# Antibody Fv mutations against small nuclear ribonucleoprotein G

The target was small nuclear ribonucleoprotein G from Ustilaginomycotina, one of the Sm proteins of the spliceosome. The site consisted mostly of β-strands and their connecting loops, with a short helical stretch.

Target sequence: MAKVSQPELKRFLDKRIAVNIQGGRKIQGTLRGFDMFLNLVVDEAIEQVHPEAGNPNVWQDGDRCGTVVVRGNSVTSLEALENVKTR

Starting Fv: VH: QVQLVQSGAEVKKPGASVKVSCKASGYRFKYYNMHWVRQAPGQGLEWMGQINPDDGETNYHQNFKDRVTMTRDTSISTAYMELSRLRSDDTAVYYCARWPSFVVPDGYDNPWGQGTTVTVSS VL: DIVMSQSPSSLSASVGDRVTITCKSSQSLSTDSEALILLAWYQQKPGKSPKLLIYWASRRASGVPDRFSGSGSGTDFTLTISSLQPEDFATYYCQQELVGITFGQGTKLEIK

All complexes here were modelled, so contacts and binding outcomes alike are predictions, not measurements. Each round mutated the best design so far, called the baseline. Numbering runs sequentially along each chain rather than following an antibody scheme.

## Round 1: glutamine in place of heavy-chain Asn33, arginine in place of light-chain Ser33

The starting Fv could not be placed reliably on the target, so neither original residue had assignable contacts.

Predicted affinity was far higher, and this variant became the baseline. Heavy-chain Gln33 hydrogen-bonded to target Gln22 and the backbone of target Asn73. Light-chain Arg33 formed a salt bridge with target Asp14, lay against target Leu13 and hydrogen-bonded to the backbone of target Arg32. The longer side chains may have reached partners the shorter ones could not, though their contributions were not separated.

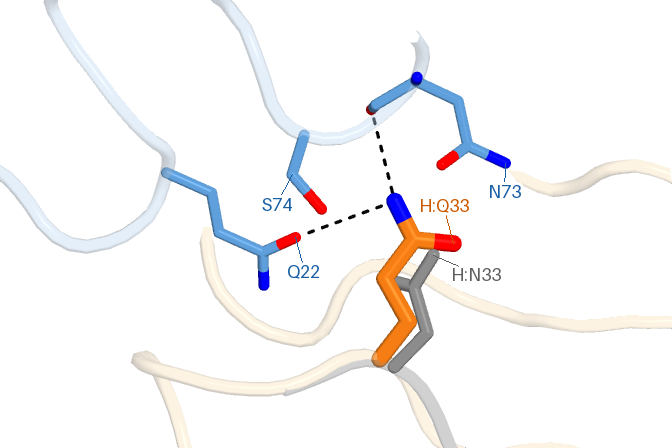
Glutamine (orange) in place of heavy-chain Asn33 (gray), with target Gln22, Asn73 and Ser74 in blue. Throughout, dashed lines are the polar contacts of just the one model drawn; the text follows the consensus of the predictions, so the two can differ.

## Round 2: asparagine in place of light-chain Thr31, isoleucine in place of light-chain Val99

The threonine had rested against target Phe34 and Asp35, and the valine against target Phe37.

Predicted affinity was about the same, so the baseline stayed. Both replacements kept those partners, as might be expected when polar replaces polar and aliphatic replaces aliphatic, although some packing elsewhere was lost.

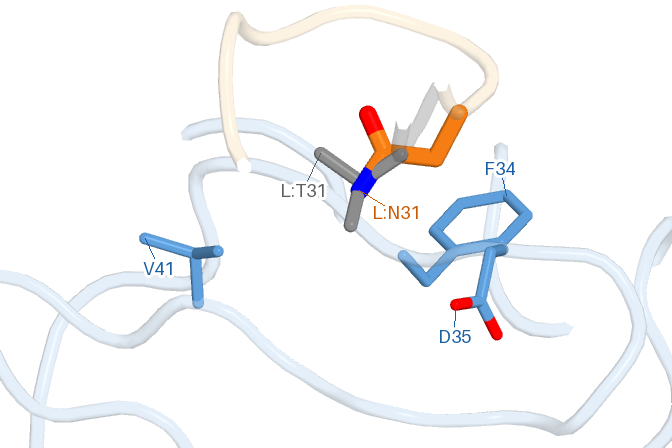
Asparagine in place of light-chain Thr31, beside target Phe34, Asp35 and Val41.

## Round 3: tyrosine in place of heavy-chain Asp54, isoleucine in place of heavy-chain Phe102

The aspartate had touched target Gln22 and Gly23, hydrogen-bonding to the glycine's backbone. The phenylalanine, in CDR-H3, had covered target Ile21, Arg25, Ile27, Val68 and Val70.

The variant scored far below the baseline and had no dependable binding orientation. Losing either the short hydrogen-bond acceptor or the ring over a largely hydrophobic patch could have been responsible.

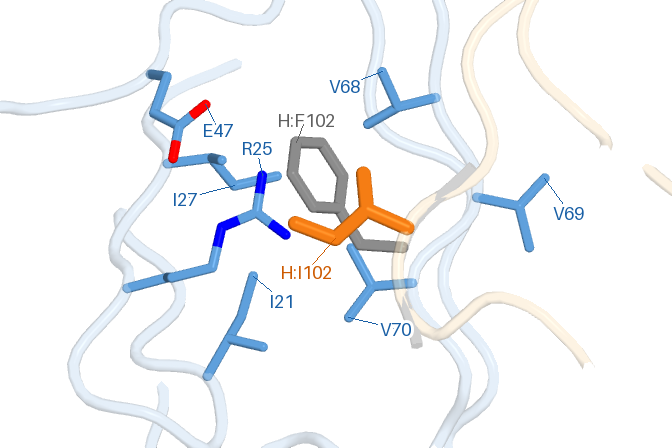
Isoleucine in place of heavy-chain Phe102, with target Ile21, Arg25, Ile27, Val68 and Val70.

## Round 4: histidine in place of light-chain Thr31, tyrosine in place of light-chain Glu97

The threonine had contacted target Phe34 and Asp35. The glutamate had held target Arg71 through a salt bridge, packing and a backbone hydrogen bond.

This pair was predicted to bind far more weakly, and the complex was too uncertain to read contacts from. Tyrosine cannot supply the negative charge that complemented the arginine, a plausible cost, but the bulkier histidine may also have mattered.

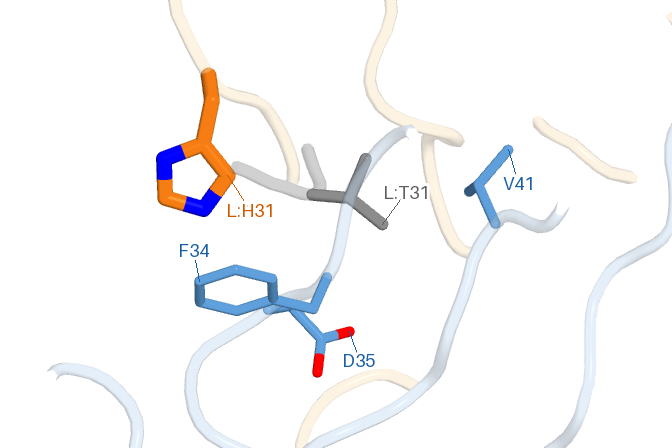
Histidine in place of light-chain Thr31, laid onto the earlier design's pose near target Phe34, Asp35 and Val41.

## Round 5: arginine in place of both heavy-chain Gly107 and light-chain Leu98

The glycine had made no lasting target contact. The leucine had leaned on target Asp35 and Phe37, its backbone hydrogen-bonding to target Asn39.

The modelled interface improved, and both mutations were carried forward. Heavy-chain Arg107 formed a salt bridge with target Asp63, while light-chain Arg98 kept the leucine's contacts and added a salt bridge with target Asp35. Arginine's long stem can pack while its tip pairs with an acid, so the likely gain was charge pairing at little cost.

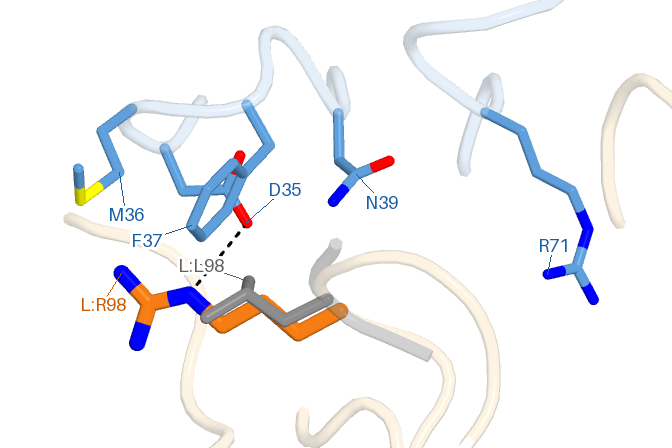
Arginine in place of light-chain Leu98, near target Asp35, Phe37 and Asn39.

## Round 6: aspartate in place of heavy-chain Gln33, isoleucine in place of heavy-chain Phe102, phenylalanine in place of light-chain Arg33

The glutamine had hydrogen-bonded to target Gln22 and Asn73, and the heavy-chain ring had covered target Ile21, Arg25, Ile27 and Val70. The arginine had engaged target Leu13 and Asp14.

The combination was computed to be strongly unfavorable. Heavy-chain Asp33 retained only the bond to target Gln22, and heavy-chain Ile102 traded target Ile27 and Val70 for Val68. Light-chain Phe33 settled against target Gly33 without the salt bridge. Losses at several sites probably added up.

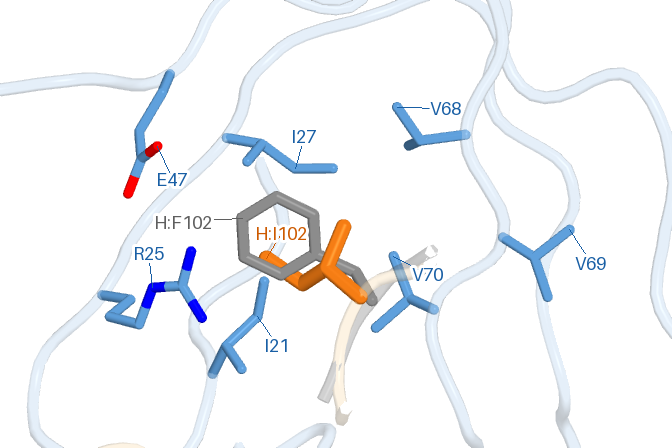
Isoleucine in place of heavy-chain Phe102, among target Ile21, Arg25, Ile27, Val68 and Val70.

## Round 7: aspartate in place of both heavy-chain Gln33 and Ser101

The glutamine had bridged target Gln22 and Asn73, while the serine had paired backbone to backbone with target Arg71.

Predicted affinity was much lower. Heavy-chain Asp33 only grazed the glutamine's partners. Heavy-chain Asp101 kept the backbone bond, contacted target Ile21 and Ser74, and even formed a salt bridge with target Arg25. The lost hydrogen bonds, or the cost of a charge beside hydrophobic isoleucine, may have outweighed that gain.

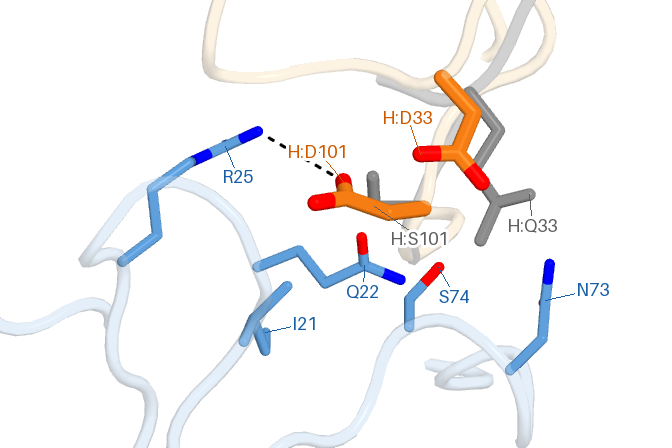
Aspartates in place of heavy-chain Ser101 and Gln33, with target Ile21, Gln22, Arg25, Asn73 and Ser74.

## Round 8: asparagine, glycine and glutamate in place of heavy-chain Asp54, Ser101 and Arg107

The aspartate and serine had hydrogen-bonded to the target backbone at Gly23 and Arg71 respectively, and the arginine had paired with target Asp63.

The result scored far below the baseline, with no trustworthy model of the complex. Glutamate may have repelled target Asp63, and glycine may have loosened CDR-H3.

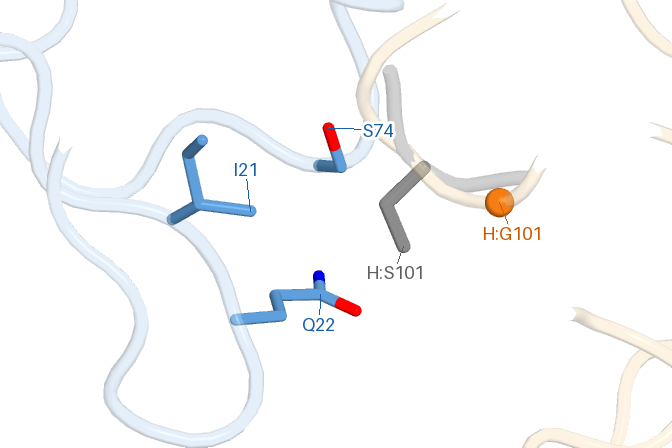
Glycine in place of heavy-chain Ser101, near target Ile21, Gln22 and Ser74.

## Round 9: serine in place of heavy-chain Asn52, lysine in place of heavy-chain Val103

The asparagine had touched and hydrogen-bonded to target Gln22. The valine had shared a backbone hydrogen bond with target Val69.

The modelled interface deteriorated. Lysine preserved the backbone bond, but serine scarcely reached target Gln22. Nearby contacts rearranged, with heavy-chain Gln33 leaving its partners for target Ser74. The shorter side chain may have unsettled this polar network, though lysine could have contributed.

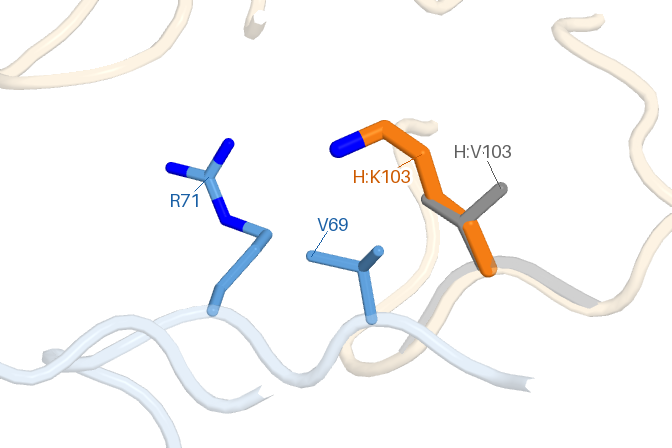
Lysine in place of heavy-chain Val103, beside target Val69 and Arg71.

## Round 10: tyrosine and isoleucine in place of heavy-chain Asp54 and Val103, leucine in place of light-chain Arg33

The aspartate and valine had bonded to the target backbone at Gly23 and Val69 respectively. The arginine had contacted target Leu13 and Asp14.

The Fv was predicted to bind much more weakly. Isoleucine kept the backbone pairing, but tyrosine lay over target Gly23 and Gly24 without a hydrogen bond, and leucine shifted to target Arg32 and Val41. The new packing apparently could not replace the lost hydrogen bonding and salt bridge.

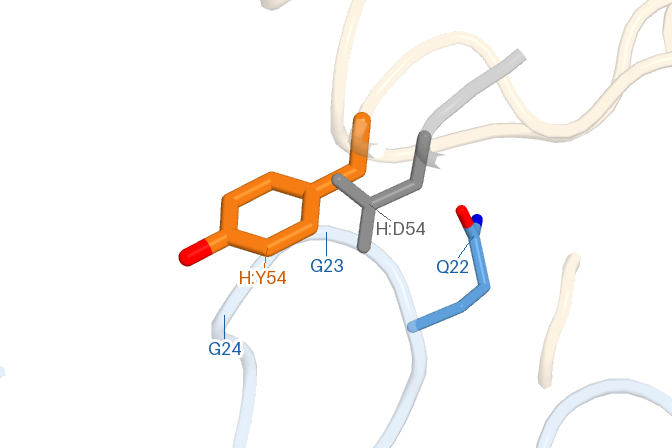
Tyrosine in place of heavy-chain Asp54, with target Gln22, Gly23 and Gly24.

## Round 11: isoleucine, leucine and serine in place of heavy-chain Tyr31, Pro100 and Arg107

The tyrosine had rested on target Gly23 and Arg25, the proline's backbone had bonded to target Arg71, and the arginine had paired with target Asp63.

Predicted affinity was far lower, and the Fv's placement became uncertain. Aromatic packing, loop rigidity and a positive charge were removed together, so any of them might explain the drop.

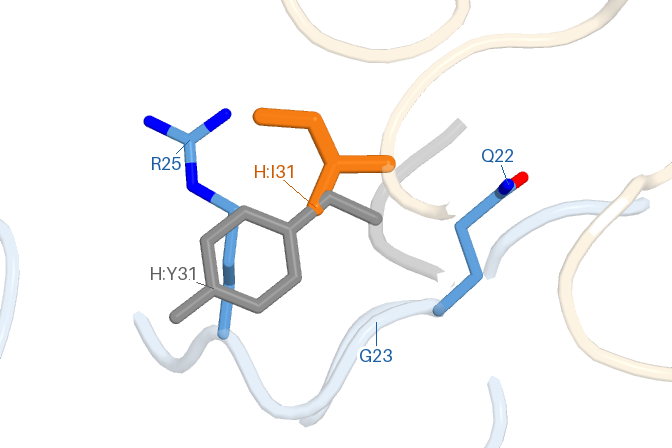
Isoleucine in place of heavy-chain Tyr31, near target Gln22, Gly23 and Arg25.

## Round 12: glycine in place of heavy-chain Asn52, isoleucine in place of heavy-chain Phe102

The asparagine had engaged target Gln22, and the phenylalanine had spanned target Ile21, Arg25, Ile27 and Val70.

This variant scored below the baseline. Glycine made no persistent contact, and neighboring bonds to target Gln22 and Gly23 disappeared. Isoleucine again missed target Ile27 and Val70, suggesting that it was too compact to span the patch.

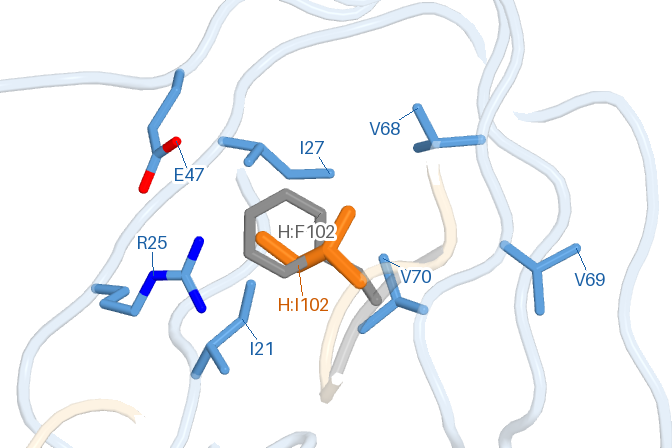
Isoleucine in place of heavy-chain Phe102, beside target Ile21, Arg25, Ile27, Val68 and Val70.

## Round 13: tyrosine and tryptophan in place of heavy-chain Lys30 and Val103, methionine in place of light-chain Arg98

The lysine and valine backbones had bonded to target Gln22 and Val69 respectively. The arginine had contacted target Asp35, Phe37 and Asn39.

The set was computed to be unfavorable. Tryptophan added packing against target Val69 and Arg71, but tyrosine lost the lysine's hydrogen bond. Methionine kept the arginine's contacts except the salt bridge with target Asp35. Extra bulk seemingly did not repay the polar losses.

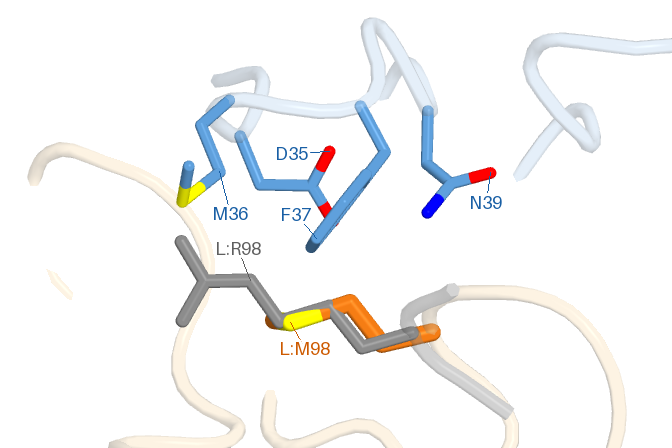
Methionine in place of light-chain Arg98, with target Asp35, Phe37 and Asn39.

## Round 14: glutamine in place of heavy-chain Asn59, threonine in place of heavy-chain Pro105

The asparagine had only brushed target Asn73, while the proline had sat against target Thr67.

The modelled interface deteriorated sharply. Glutamine remained marginal, threonine merely skimmed target Cys65 through Thr67, and heavy-chain Arg107 lost its salt bridge with target Asp63. Proline may have held CDR-H3 in the shape that positioned this arginine.

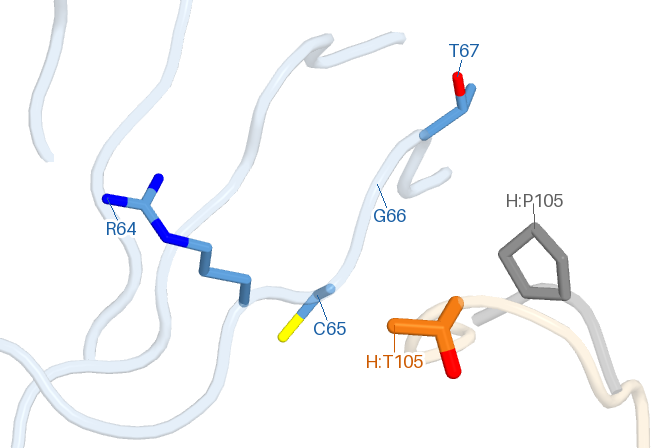
Threonine in place of heavy-chain Pro105, near target Arg64, Cys65, Gly66 and Thr67.

## Round 15: glutamine and leucine in place of heavy-chain Lys30 and Phe102, tyrosine in place of light-chain Glu97

The lysine's backbone had bonded to target Gln22, and the phenylalanine had covered target Ile21, Arg25, Ile27 and Val70. The glutamate had paired with target Arg71.

Predicted affinity was lower. Glutamine preserved the backbone bond, but leucine reached only target Ile27 and Val68, and tyrosine contacted target Arg71 without a salt bridge. Reduced coverage and the missing charge probably outweighed contacts gained elsewhere in CDR-H3.

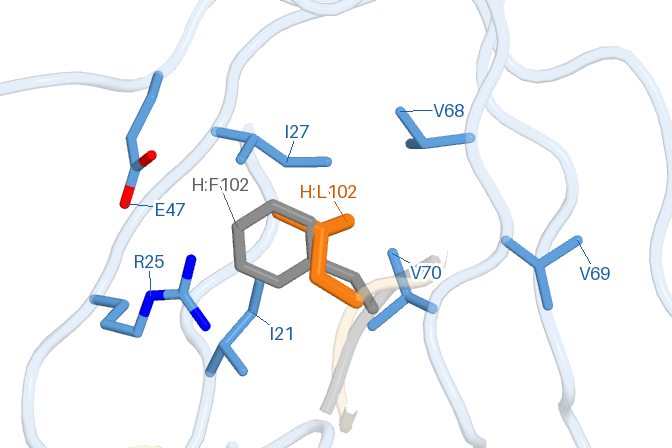
Leucine in place of heavy-chain Phe102, with target Ile21, Arg25, Ile27, Val68 and Val70.

## Round 16: leucine in place of heavy-chain Ser101, isoleucine and histidine in place of light-chain Leu36 and Arg98

The serine had offered only its backbone bond to target Arg71. The light-chain leucine had touched target Val41 and Val69, and the arginine target Asp35, Phe37 and Asn39.

This variant was predicted to bind more tightly and became the baseline. Heavy-chain Leu101 kept the backbone pairing, nestled against target Ile21, Gln22 and Ser74, and added a backbone hydrogen bond to that serine. Light-chain Ile36 retained the same partners, while light-chain His98 made only a hydrogen bond to target Asp35. Filling space beside target Ile21 with an uncharged side chain was the likeliest benefit, although no variant isolated it.

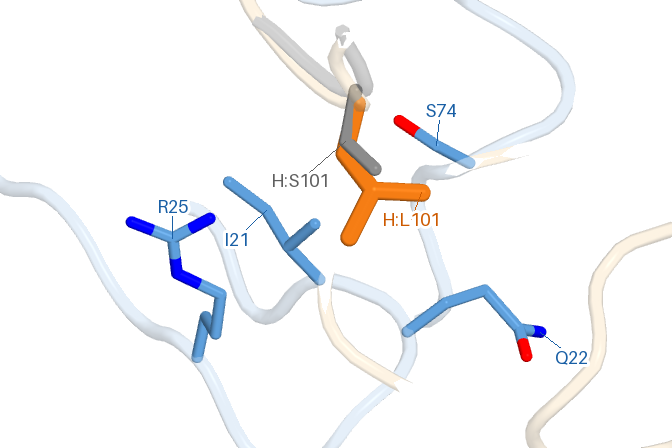
Leucine in place of heavy-chain Ser101, among target Ile21, Gln22, Arg25 and Ser74.

## The best design and what the predictions favor

The round 16 variant was the overall best, scoring far above the start. It carried heavy-chain Gln33, Leu101 and Arg107 with light-chain Arg33, Ile36 and His98.

Final Fv: VH: QVQLVQSGAEVKKPGASVKVSCKASGYRFKYYQMHWVRQAPGQGLEWMGQINPDDGETNYHQNFKDRVTMTRDTSISTAYMELSRLRSDDTAVYYCARWPLFVVPDRYDNPWGQGTTVTVSS VL: DIVMSQSPSSLSASVGDRVTITCKSSQSLSTDREAIILLAWYQQKPGKSPKLLIYWASRRASGVPDRFSGSGSGTDFTLTISSLQPEDFATYYCQQEHVGITFGQGTKLEIK

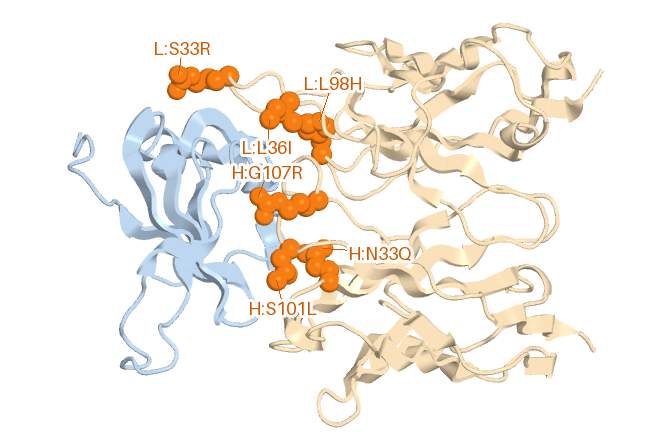
The final complex, with the target pale blue, the Fv pale orange and side chains differing from the start as orange spheres.

Because mutations came in groups, preferences at single positions are inferences. The predictions favored a CDR-H3 whose backbone paired with target Val69 and Arg71, with heavy-chain Leu101 and the ring of heavy-chain Phe102 covering the patch around target Ile21. Beside it, they favored polar side chains at heavy-chain Gln33, Asn52 and Asp54, facing target Gln22, Gly23 and Asn73.

They also favored complementary charges: light-chain Arg33 with target Asp14, light-chain Glu97 with target Arg71, and heavy-chain Arg107 with target Asp63. At target Asp35, a hydrogen bond from light-chain position 98 appeared sufficient.

The changes to avoid, by these predictions, were removing or reversing those paired charges and, in the heavy chain, putting aspartate at position 33 or tyrosine at 54, shortening Asn52, exchanging Phe102 for a smaller aliphatic residue, or replacing the CDR-H3 prolines.